# Substitutions in a minibinder against a carrier domain-containing protein

The target is a carrier domain-containing protein, and the sequence used here may represent just one of its domains.

Target sequence: MTPKPVRAAPPLKENGTPMPTRTREQLDLLLRTVVSDVIGTEPEELHGGTSLVEDFGIDSLELMEIGSRLESALGLRIQVGDLTAAETLGEAVDLLVTRLAEPR

The site is made of helices and their adjoining loops. On the target, hydrophobic Leu61 and Met64 lie among acidic Asp59, Glu62 and Glu65. The site also takes in the stretch from Asp37 to Gly40, where a helix runs into a loop, and a polar region formed by Glu71, Ser72 and Arg77.

Starting sequence of the 89-residue minibinder: SSPYEILDAEYRSWLKKNLSVATKYMSQARFLKKLREKAEEEGDIETAKAAEEEIEKLNPIIAEYEKYILGNDEIWGKLLEIVKKAEEQ

Predicted structure:
Amino acid sequence: MTPKPVRAAPPLKENGTPMPTRTREQLDLLLRTVVSDVIGTEPEELHGGTSLVEDFGIDSLELMEIGSRLESALGLRIQVGDLTAAETLGEAVDLLVTRLAEPR
Amino acid sequence: SSPYEILDAEYRSWLKKNLSVATKYMSQARFLKKLREKAEEEGDIETAKAAEEEIEKLNPIIAEYEKYILGNDEIWGKLLEIVKKAEEQ
């Protein structure tokens, strides 16, 4: 069984308007995958209403690791403060959507 | 590559290496805490005690990594800022 490859290359910025690299659904999946890998849980245990602080007691080093992985995947700086500003994973996804839409 | 870019790459390599180790210990501790809580709910005193003992072994290891990483991350931040400002002149 050969899964269809996922296109990774973003479009060039020839028209001066940056293109988003990912949809909200793709960012949600990315975030849940990264978080579950770092804290050692299943992605299916994570929902839009999940609070990393209240539900998992996440440590600042874990947030730094999550931020580092997101930075590598998305090509933008992710700080612990950005992640802690969101109360839930859904809010964190919304923040990522906003950050990717900002001019660089 | 500029001196800032070289130093930043070194910082990120150092950070990635050490965070990977520390977060593995933390995920082990998180698993054991869940095991302890489930065992307590079920009245399985022996499993709860064993999980607590393993958590107590992990705690000082995690604390040392936190102290090391957070302390050195602060130093890296100061160094990177100094180099960045020097290059802007």

The binder meets the site with its helices 1 and 2. Each variant is compared with the parent sequence, meaning the best design up to that point. All structures and effects described here are computed predictions, and binding has not been measured.

## 1. S20A/K24Y

In binder helix 1, Ser20 only grazes target Glu65, and Lys24 has no consistent target contact. The predicted effect of replacing both is strongly negative, and the parent sequence stays. The variant cannot be placed reliably on the target, and the sparse original contacts do not reveal which substitution is responsible.

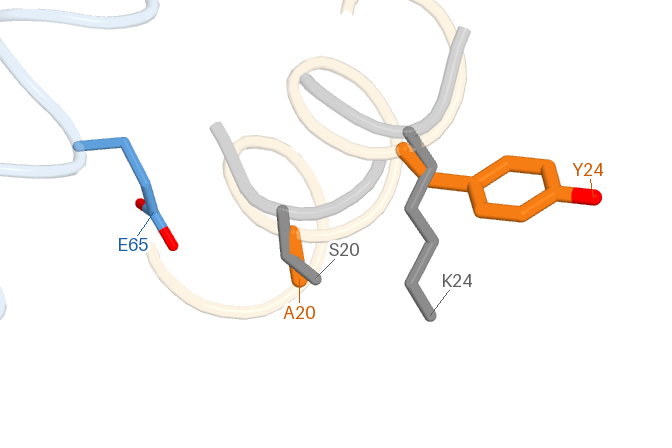
S20A/K24Y overlaid on the parent pose near target Glu65, with old side chains in gray, new ones in orange and target residues in blue. Dashes in these pictures mark polar contacts in a single prediction; the discussion ignores those that don't recur across predictions.

## 2. Y4R/S27T

Also in helix 1, Tyr4 brushes target Arg77, while Ser27 lightly touches target Val38, Ile39 and Gly40. This variant scores above the parent sequence and replaces it.

Arg4 makes no lasting contact, but Thr27 hydrogen-bonds to the backbone of target Val38. Binder Lys34 trades its salt bridge with target Glu45 for a hydrogen bond to the Gly40 backbone, and binder Thr23 stops packing against Val38. The Thr27 bond plausibly contributes, although neither substitution is tested alone.

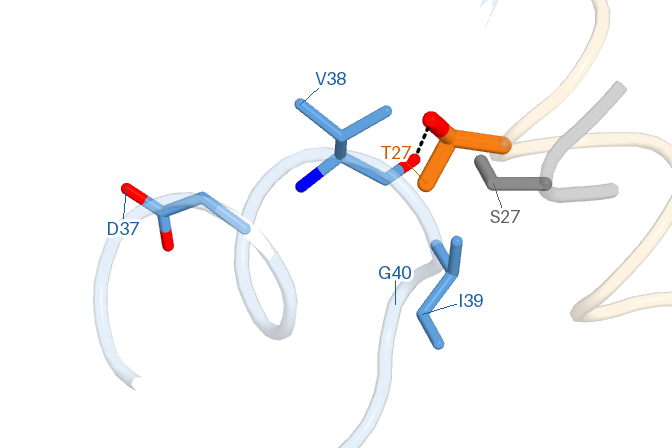
S27T beside target Asp37, Val38, Ile39 and Gly40.

## 3. L19F

Leu19 of helix 1 nestles against target Leu61, Met64 and Glu65. With phenylalanine here, predicted affinity is much lower, so leucine is kept. No dependable bound arrangement emerges. Both residues are hydrophobic, which suggests that the larger, rigid ring is the wrong shape for this space.

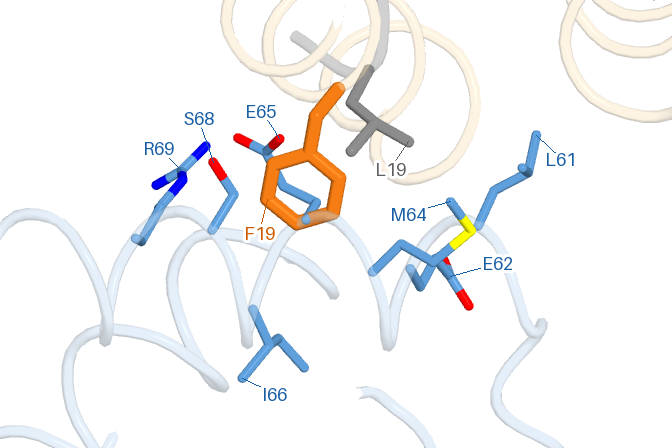
L19F overlaid on the parent pose, among target residues including Leu61, Met64 and Glu65.

## 4. M26I

Met26 extends from helix 1 across target Asp59, Leu61 and Glu62. Isoleucine is computed to be highly unfavorable and is not carried forward. It still meets Leu61 and Glu62 but misses Asp59, and binder Arg30 loses its hydrogen bond to the target Phe56 backbone. A shorter, β-branched side chain probably cannot follow the surface as flexible methionine does.

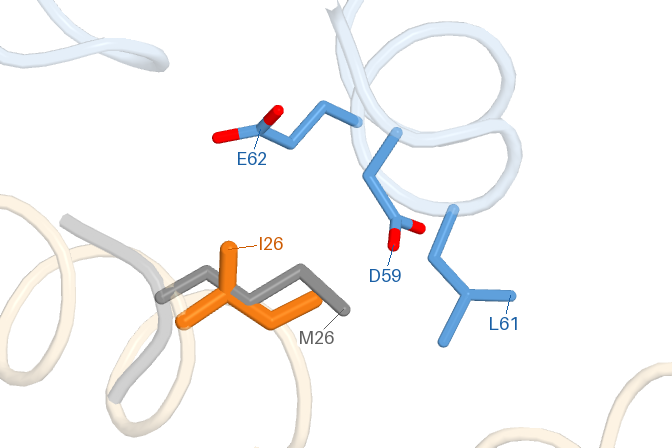
M26I with target Asp59, Leu61 and Glu62.

## 5. I69H/L70V

Ile69 and Leu70, neighbors in binder helix 2, both rest on target Leu61. The double substitution gives a large predicted loss, leaving the parent sequence in place. The variant's position on the target is uncertain. A polar histidine and a shorter valine could each weaken the hydrophobic cover over Leu61, but their effects cannot be separated.

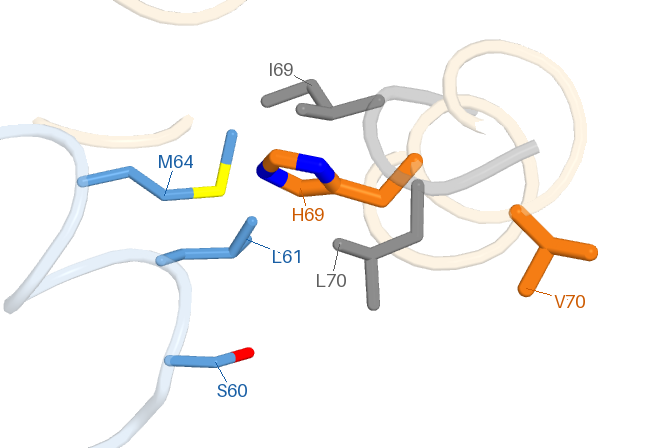
I69H/L70V superimposed on the parent pose, with target Ser60, Leu61 and Met64.

## 6. T23S

Thr23 of helix 1 lies against target Glu62 and Glu65. Serine leaves predicted affinity about the same, and threonine is retained. Ser23 keeps the Glu65 contact and gives up Glu62, so the extra packing supplied by threonine's methyl group appears to add little.

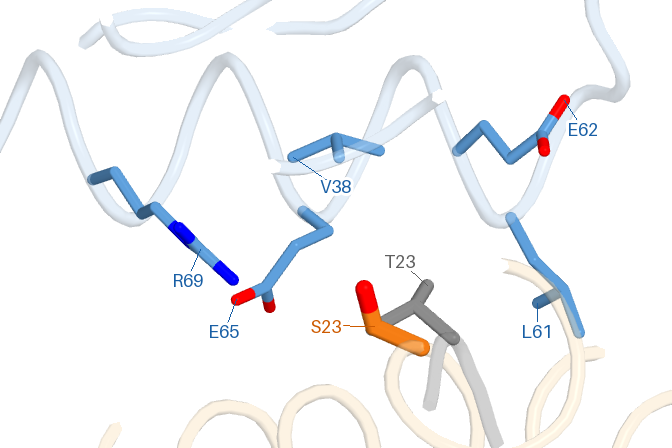
T23S near target Val38, Leu61, Glu62, Glu65 and Arg69.

## 7. K16E

In the parent sequence, Lys16 of helix 1 donates a hydrogen bond to target Ser72. Reversing its charge has a strongly negative predicted effect, and lysine stays. No reliable complex is obtained. Glutamate cannot donate that bond, and it may also be repelled by nearby target Glu71.

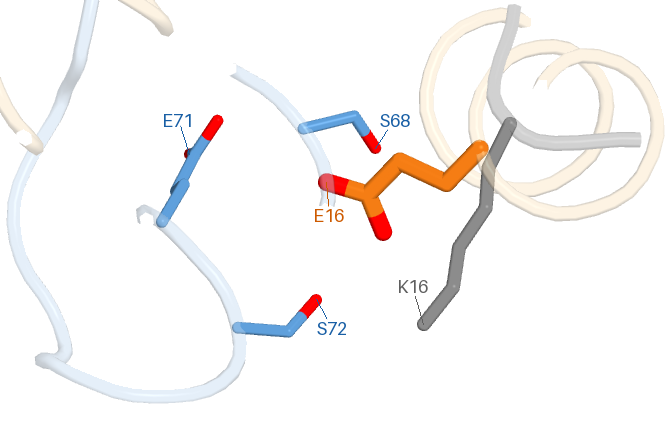
K16E overlaid on the parent pose beside target Ser68, Glu71 and Ser72.

## 8. I69V

This substitution trims one carbon from binder Ile69, which contacts target Leu61. The variant scores far below the parent sequence and is set aside. Its binding geometry is unresolved. Because valine is also hydrophobic and β-branched, the result suggests that isoleucine's extra reach matters, even with binder Leu70 intact.

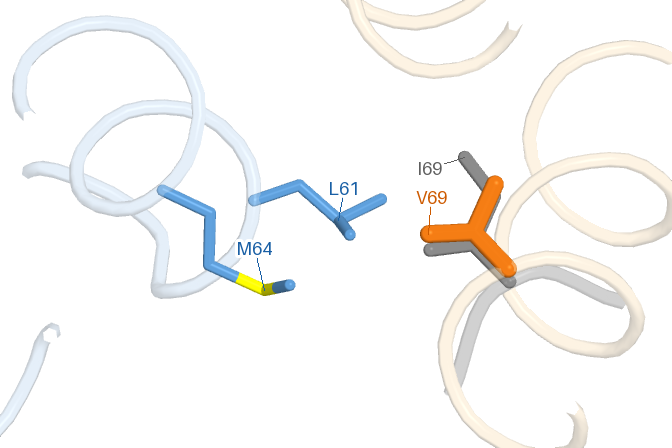
I69V with target Leu61 and Met64.

## 9. R12V

Arg12 of helix 1 forms a salt bridge with target Glu71 and lies against target Arg77 despite their shared positive charge. Valine brings a large predicted loss, so arginine remains. The variant has no well-defined placement. A short nonpolar side chain would presumably forfeit both the salt bridge and the packing, outweighing any relief from repulsion.

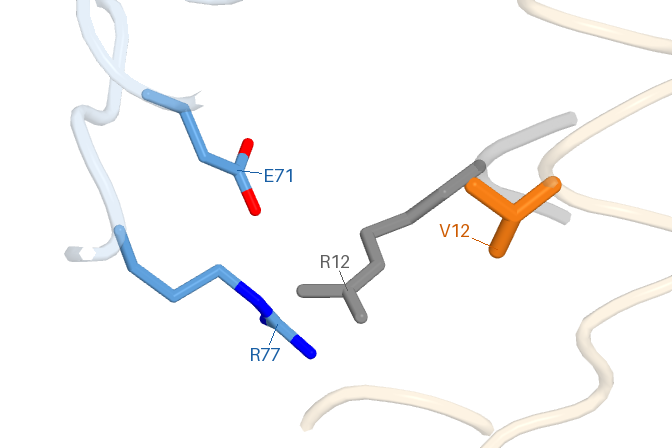
R12V superimposed on the parent pose, with target Glu71 and Arg77.

## 10. T27K

Binder Thr27, introduced in variant 2, hydrogen-bonds to the backbone of target Val38. Predicted affinity is higher with lysine, and this variant becomes the parent sequence.

Lys27 forms a salt bridge with target Asp37, hydrogen-bonds to that residue's backbone and packs against target Gly40. Its length and positive charge probably suit this helix end, where an acidic side chain and a backbone carbonyl are both available.

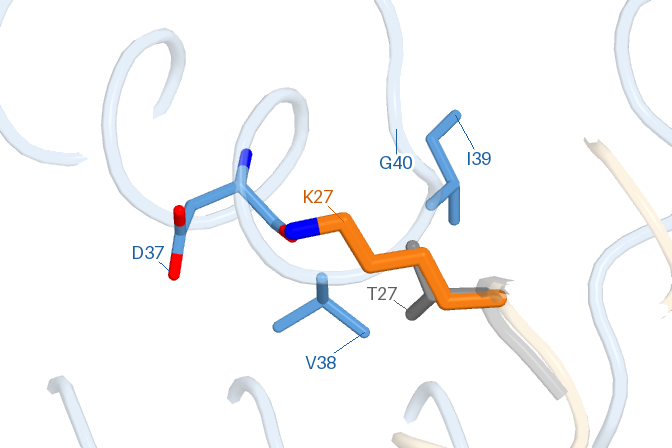
T27K alongside target Asp37, Val38, Ile39 and Gly40.

## 11. R30Y/K34R

Arg30 of helix 1 leans on target Ile39, pairs with Glu62 and hydrogen-bonds to the backbones of Phe56 and Gly57. One turn along, binder Lys34 bonds to the target Gly40 backbone. Together the substitutions are computed to be very unfavorable, and neither is kept.

The prediction does not settle on a bound structure. Tyrosine cannot reproduce arginine's charged network, which is a likely cause, though a cost from K34R is not excluded.

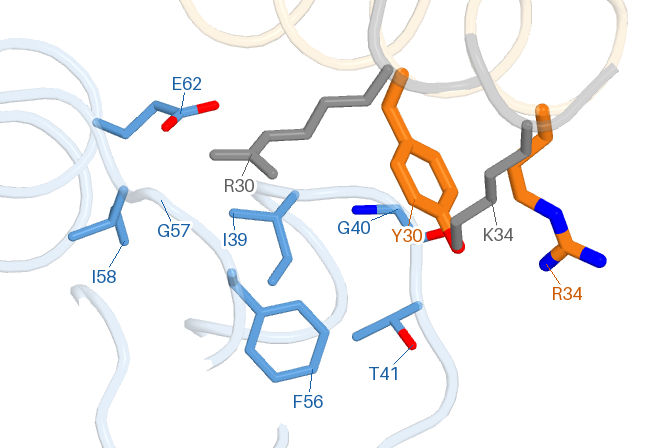
R30Y/K34R overlaid on the parent pose, with target residues including Ile39, Gly40, Phe56, Gly57 and Glu62.

## 12. K27A

Alanine replaces the binder lysine that engages target Asp37 and Gly40. Predicted affinity is far lower, and Lys27 is retained. Ala27 only skims target Val38, Ile39, Gly40 and Glu62. Binder Thr23 and Lys34 regain their original contacts with target Val38 and Glu45, respectively, but these apparently cannot make up for the missing lysine interactions.

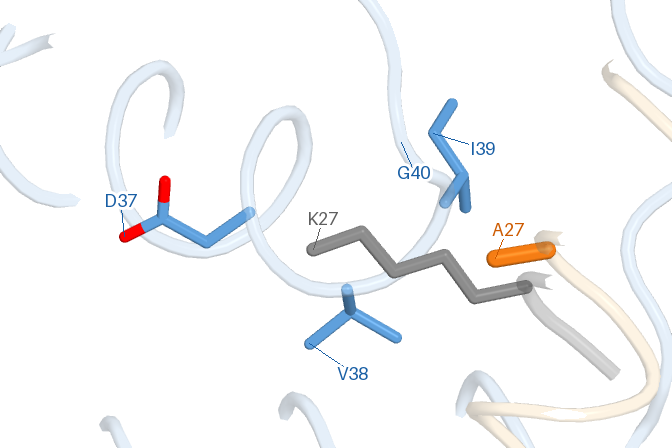
K27A next to the target stretch from Asp37 to Gly40.

## 13. M26R

Binder Met26 touches target Leu61 as well as acidic Asp59 and Glu62. The arginine variant scores far below the parent sequence and is dropped.

Arg26 does form salt bridges with both acids, but it loses the Leu61 contact, and binder Lys27 loses its salt bridge with target Asp37. Binder Glu66 also no longer sits near the like charge of Asp59. Taken with M26I, this suggests that the position needs both reach and hydrophobic packing, which added charge pairs do not replace.

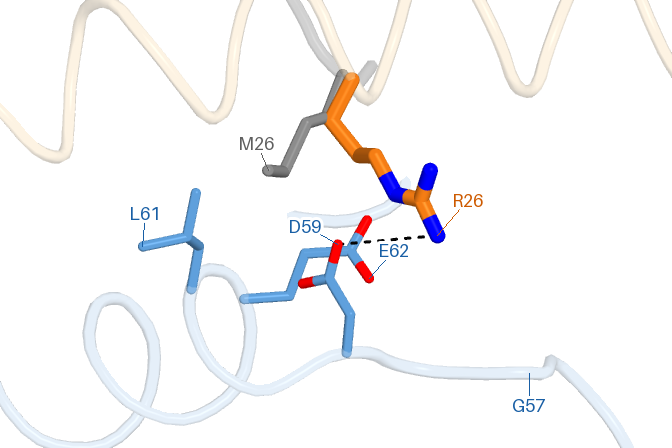
M26R among target Gly57, Asp59, Leu61 and Glu62.

## 14. S20T

Ser20 of helix 1 makes only glancing contact with target Glu65. The predicted effect of threonine is roughly neutral, so the parent sequence is unchanged. Thr20 gains a hydrogen bond to Glu65, which may be worth little because both groups could otherwise bond to water.

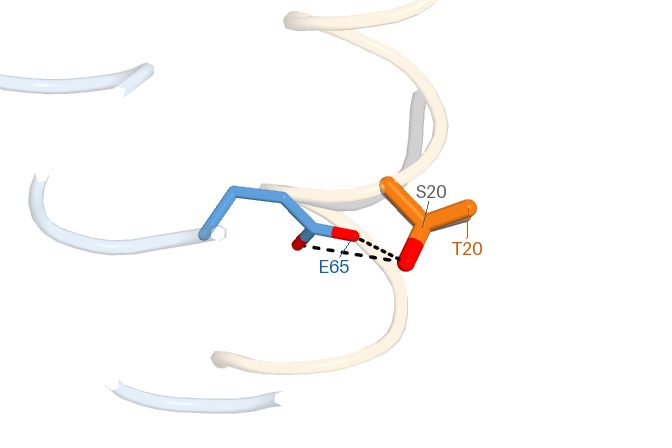
S20T beside target Glu65.

## 15. R12Y

In the current parent sequence, binder Arg12 lies against the like-charged target Arg77, with no Glu71 salt bridge modelled. Tyrosine is computed to be strongly unfavorable and is not adopted. No trustworthy pose results. Since valine also gives a predicted loss, bulk alone seems insufficient, and arginine's charge or flexible reach may be what counts.

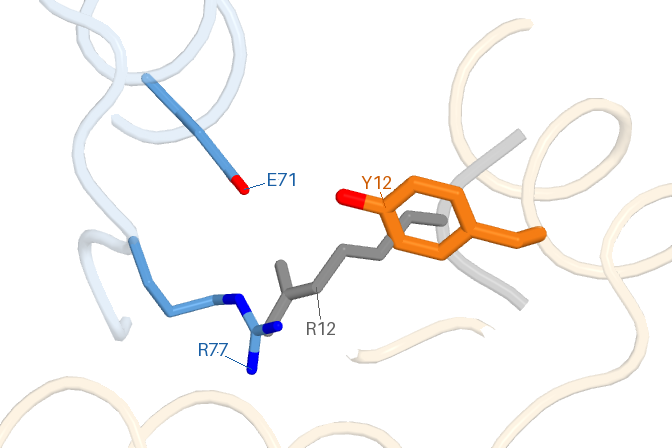
R12Y overlaid on the parent pose near target Glu71 and Arg77.

## 16. D73I

Asp73 of binder helix 2 is in marginal contact with target Met64. Isoleucine yields a predicted gain and enters the parent sequence. Ile73 packs against Met64, while binder Leu15 loses its contact with that residue. A nonpolar side chain is probably a better neighbor for methionine than a carboxylate, which is costly to shield from water.

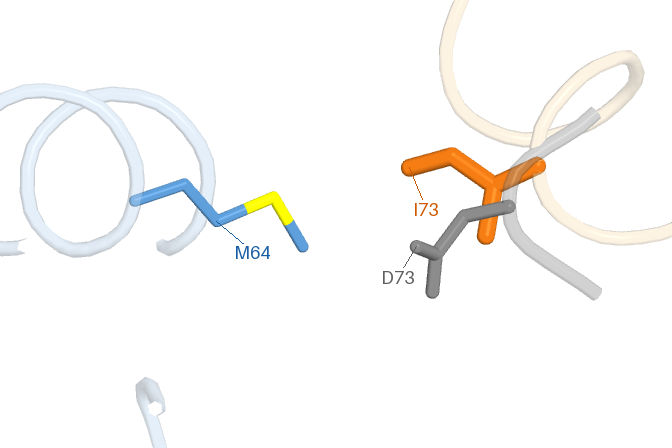
D73I with target Met64.

## 17. D8E

Asp8, early in helix 1, forms a salt bridge with target Arg77. The glutamate variant scores about level with the parent sequence, and aspartate stays. Glu8 keeps the charge but only brushes Arg77, suggesting that this particular salt bridge contributes little.

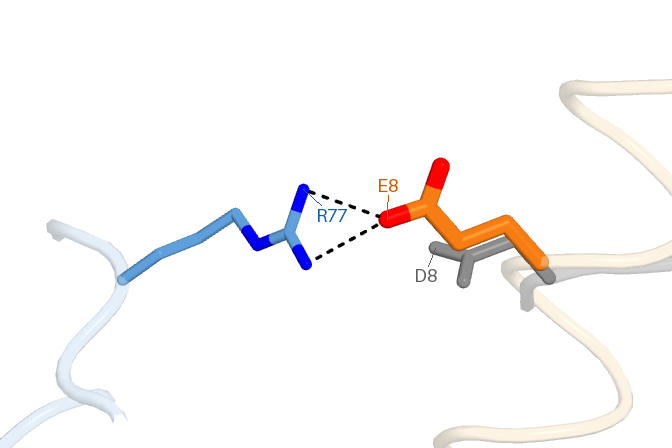
D8E beside target Arg77.

## 18. T23M

Binder Thr23 still sits against target Glu62 and Glu65. Methionine makes predicted affinity much lower and is not kept. Met23 preserves these contacts and adds target Leu61, so the contacts alone do not explain the loss. Crowding is one possibility, consistent with the tolerance for smaller serine.

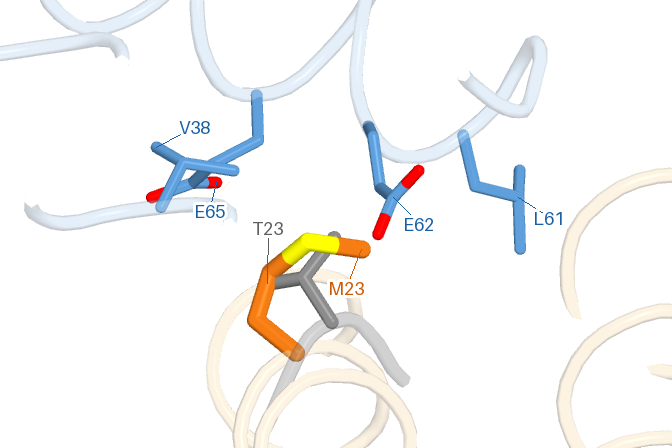
T23M with target Val38, Leu61, Glu62 and Glu65.

## 19. F31K

Phe31 of helix 1 has no persistent contact with the target. Lysine produces no clear predicted change, and the parent sequence stands. Lys31 likewise stays off the target, although binder Lys27 picks up packing against target Ile39. The position probably tolerates the change because it lies outside the interface.

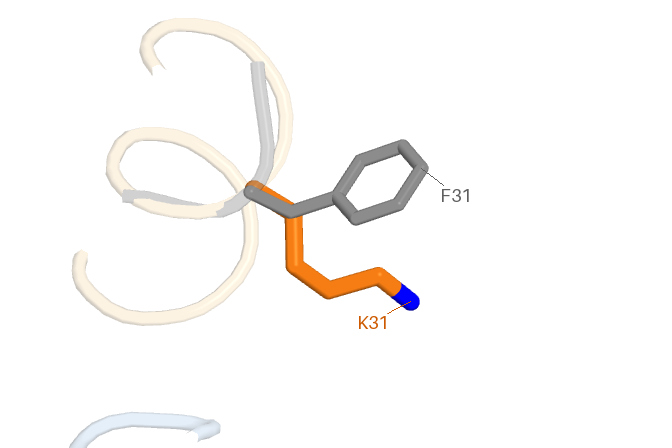
F31K, with no target residue close enough to be drawn.

## The final design

The best design overall is variant 16, which carries Y4R/S27K/D73I relative to the start. It scores far above the starting design, and its interface is predicted with confidence.

Final sequence: SSPREILDAEYRSWLKKNLSVATKYMKQARFLKKLREKAEEEGDIETAKAAEEEIEKLNPIIAEYEKYILGNIEIWGKLLEIVKKAEEQ

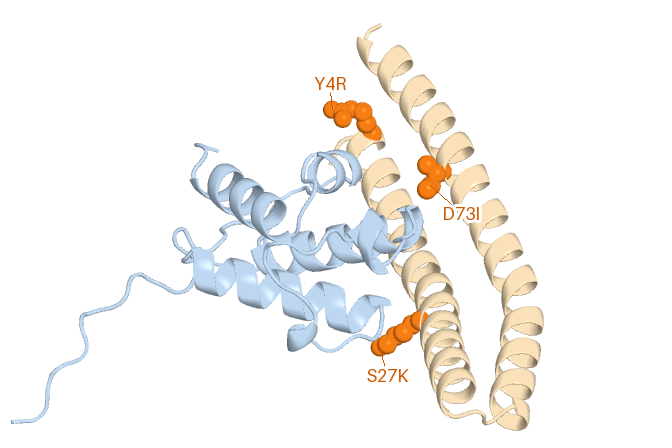
The whole final complex, with the target in pale blue, the binder in pale orange and the side chains that differ from the start as orange spheres.

## What this target wants from a binder

The predictions favor a closely fitted hydrophobic surface around target Leu61 and Met64, supplied by binder Leu19, Met26, Ile69, Leu70 and Ile73. Shape appears to matter alongside hydrophobicity: an aromatic ring at 19, isoleucine or arginine at 26, and a shorter side chain at 69 each bring a large predicted loss. Leu70 belongs to this surface but is never varied alone.

Around that center, the predictions favor long, positively charged side chains that reach the target's acids and backbone carbonyls. The clearest case is binder Lys27 at target Asp37. Single substitutions also support keeping binder Arg12 near target Glu71 and Arg77, and binder Lys16 near target Ser72. Binder Arg30 and Lys34 are supported only as a pair, and the contribution of Arg4 is unknown.

Binder position 23 is best kept small, as threonine or serine, while D8E, S20T and F31K make little predicted difference. The changes to avoid are added bulk at 19 or 23, valine or tyrosine at 12, an acid at 16 and truncation at 27. Extra polar contacts are not enough by themselves to raise predicted affinity, especially when they come at the expense of packing against target Leu61.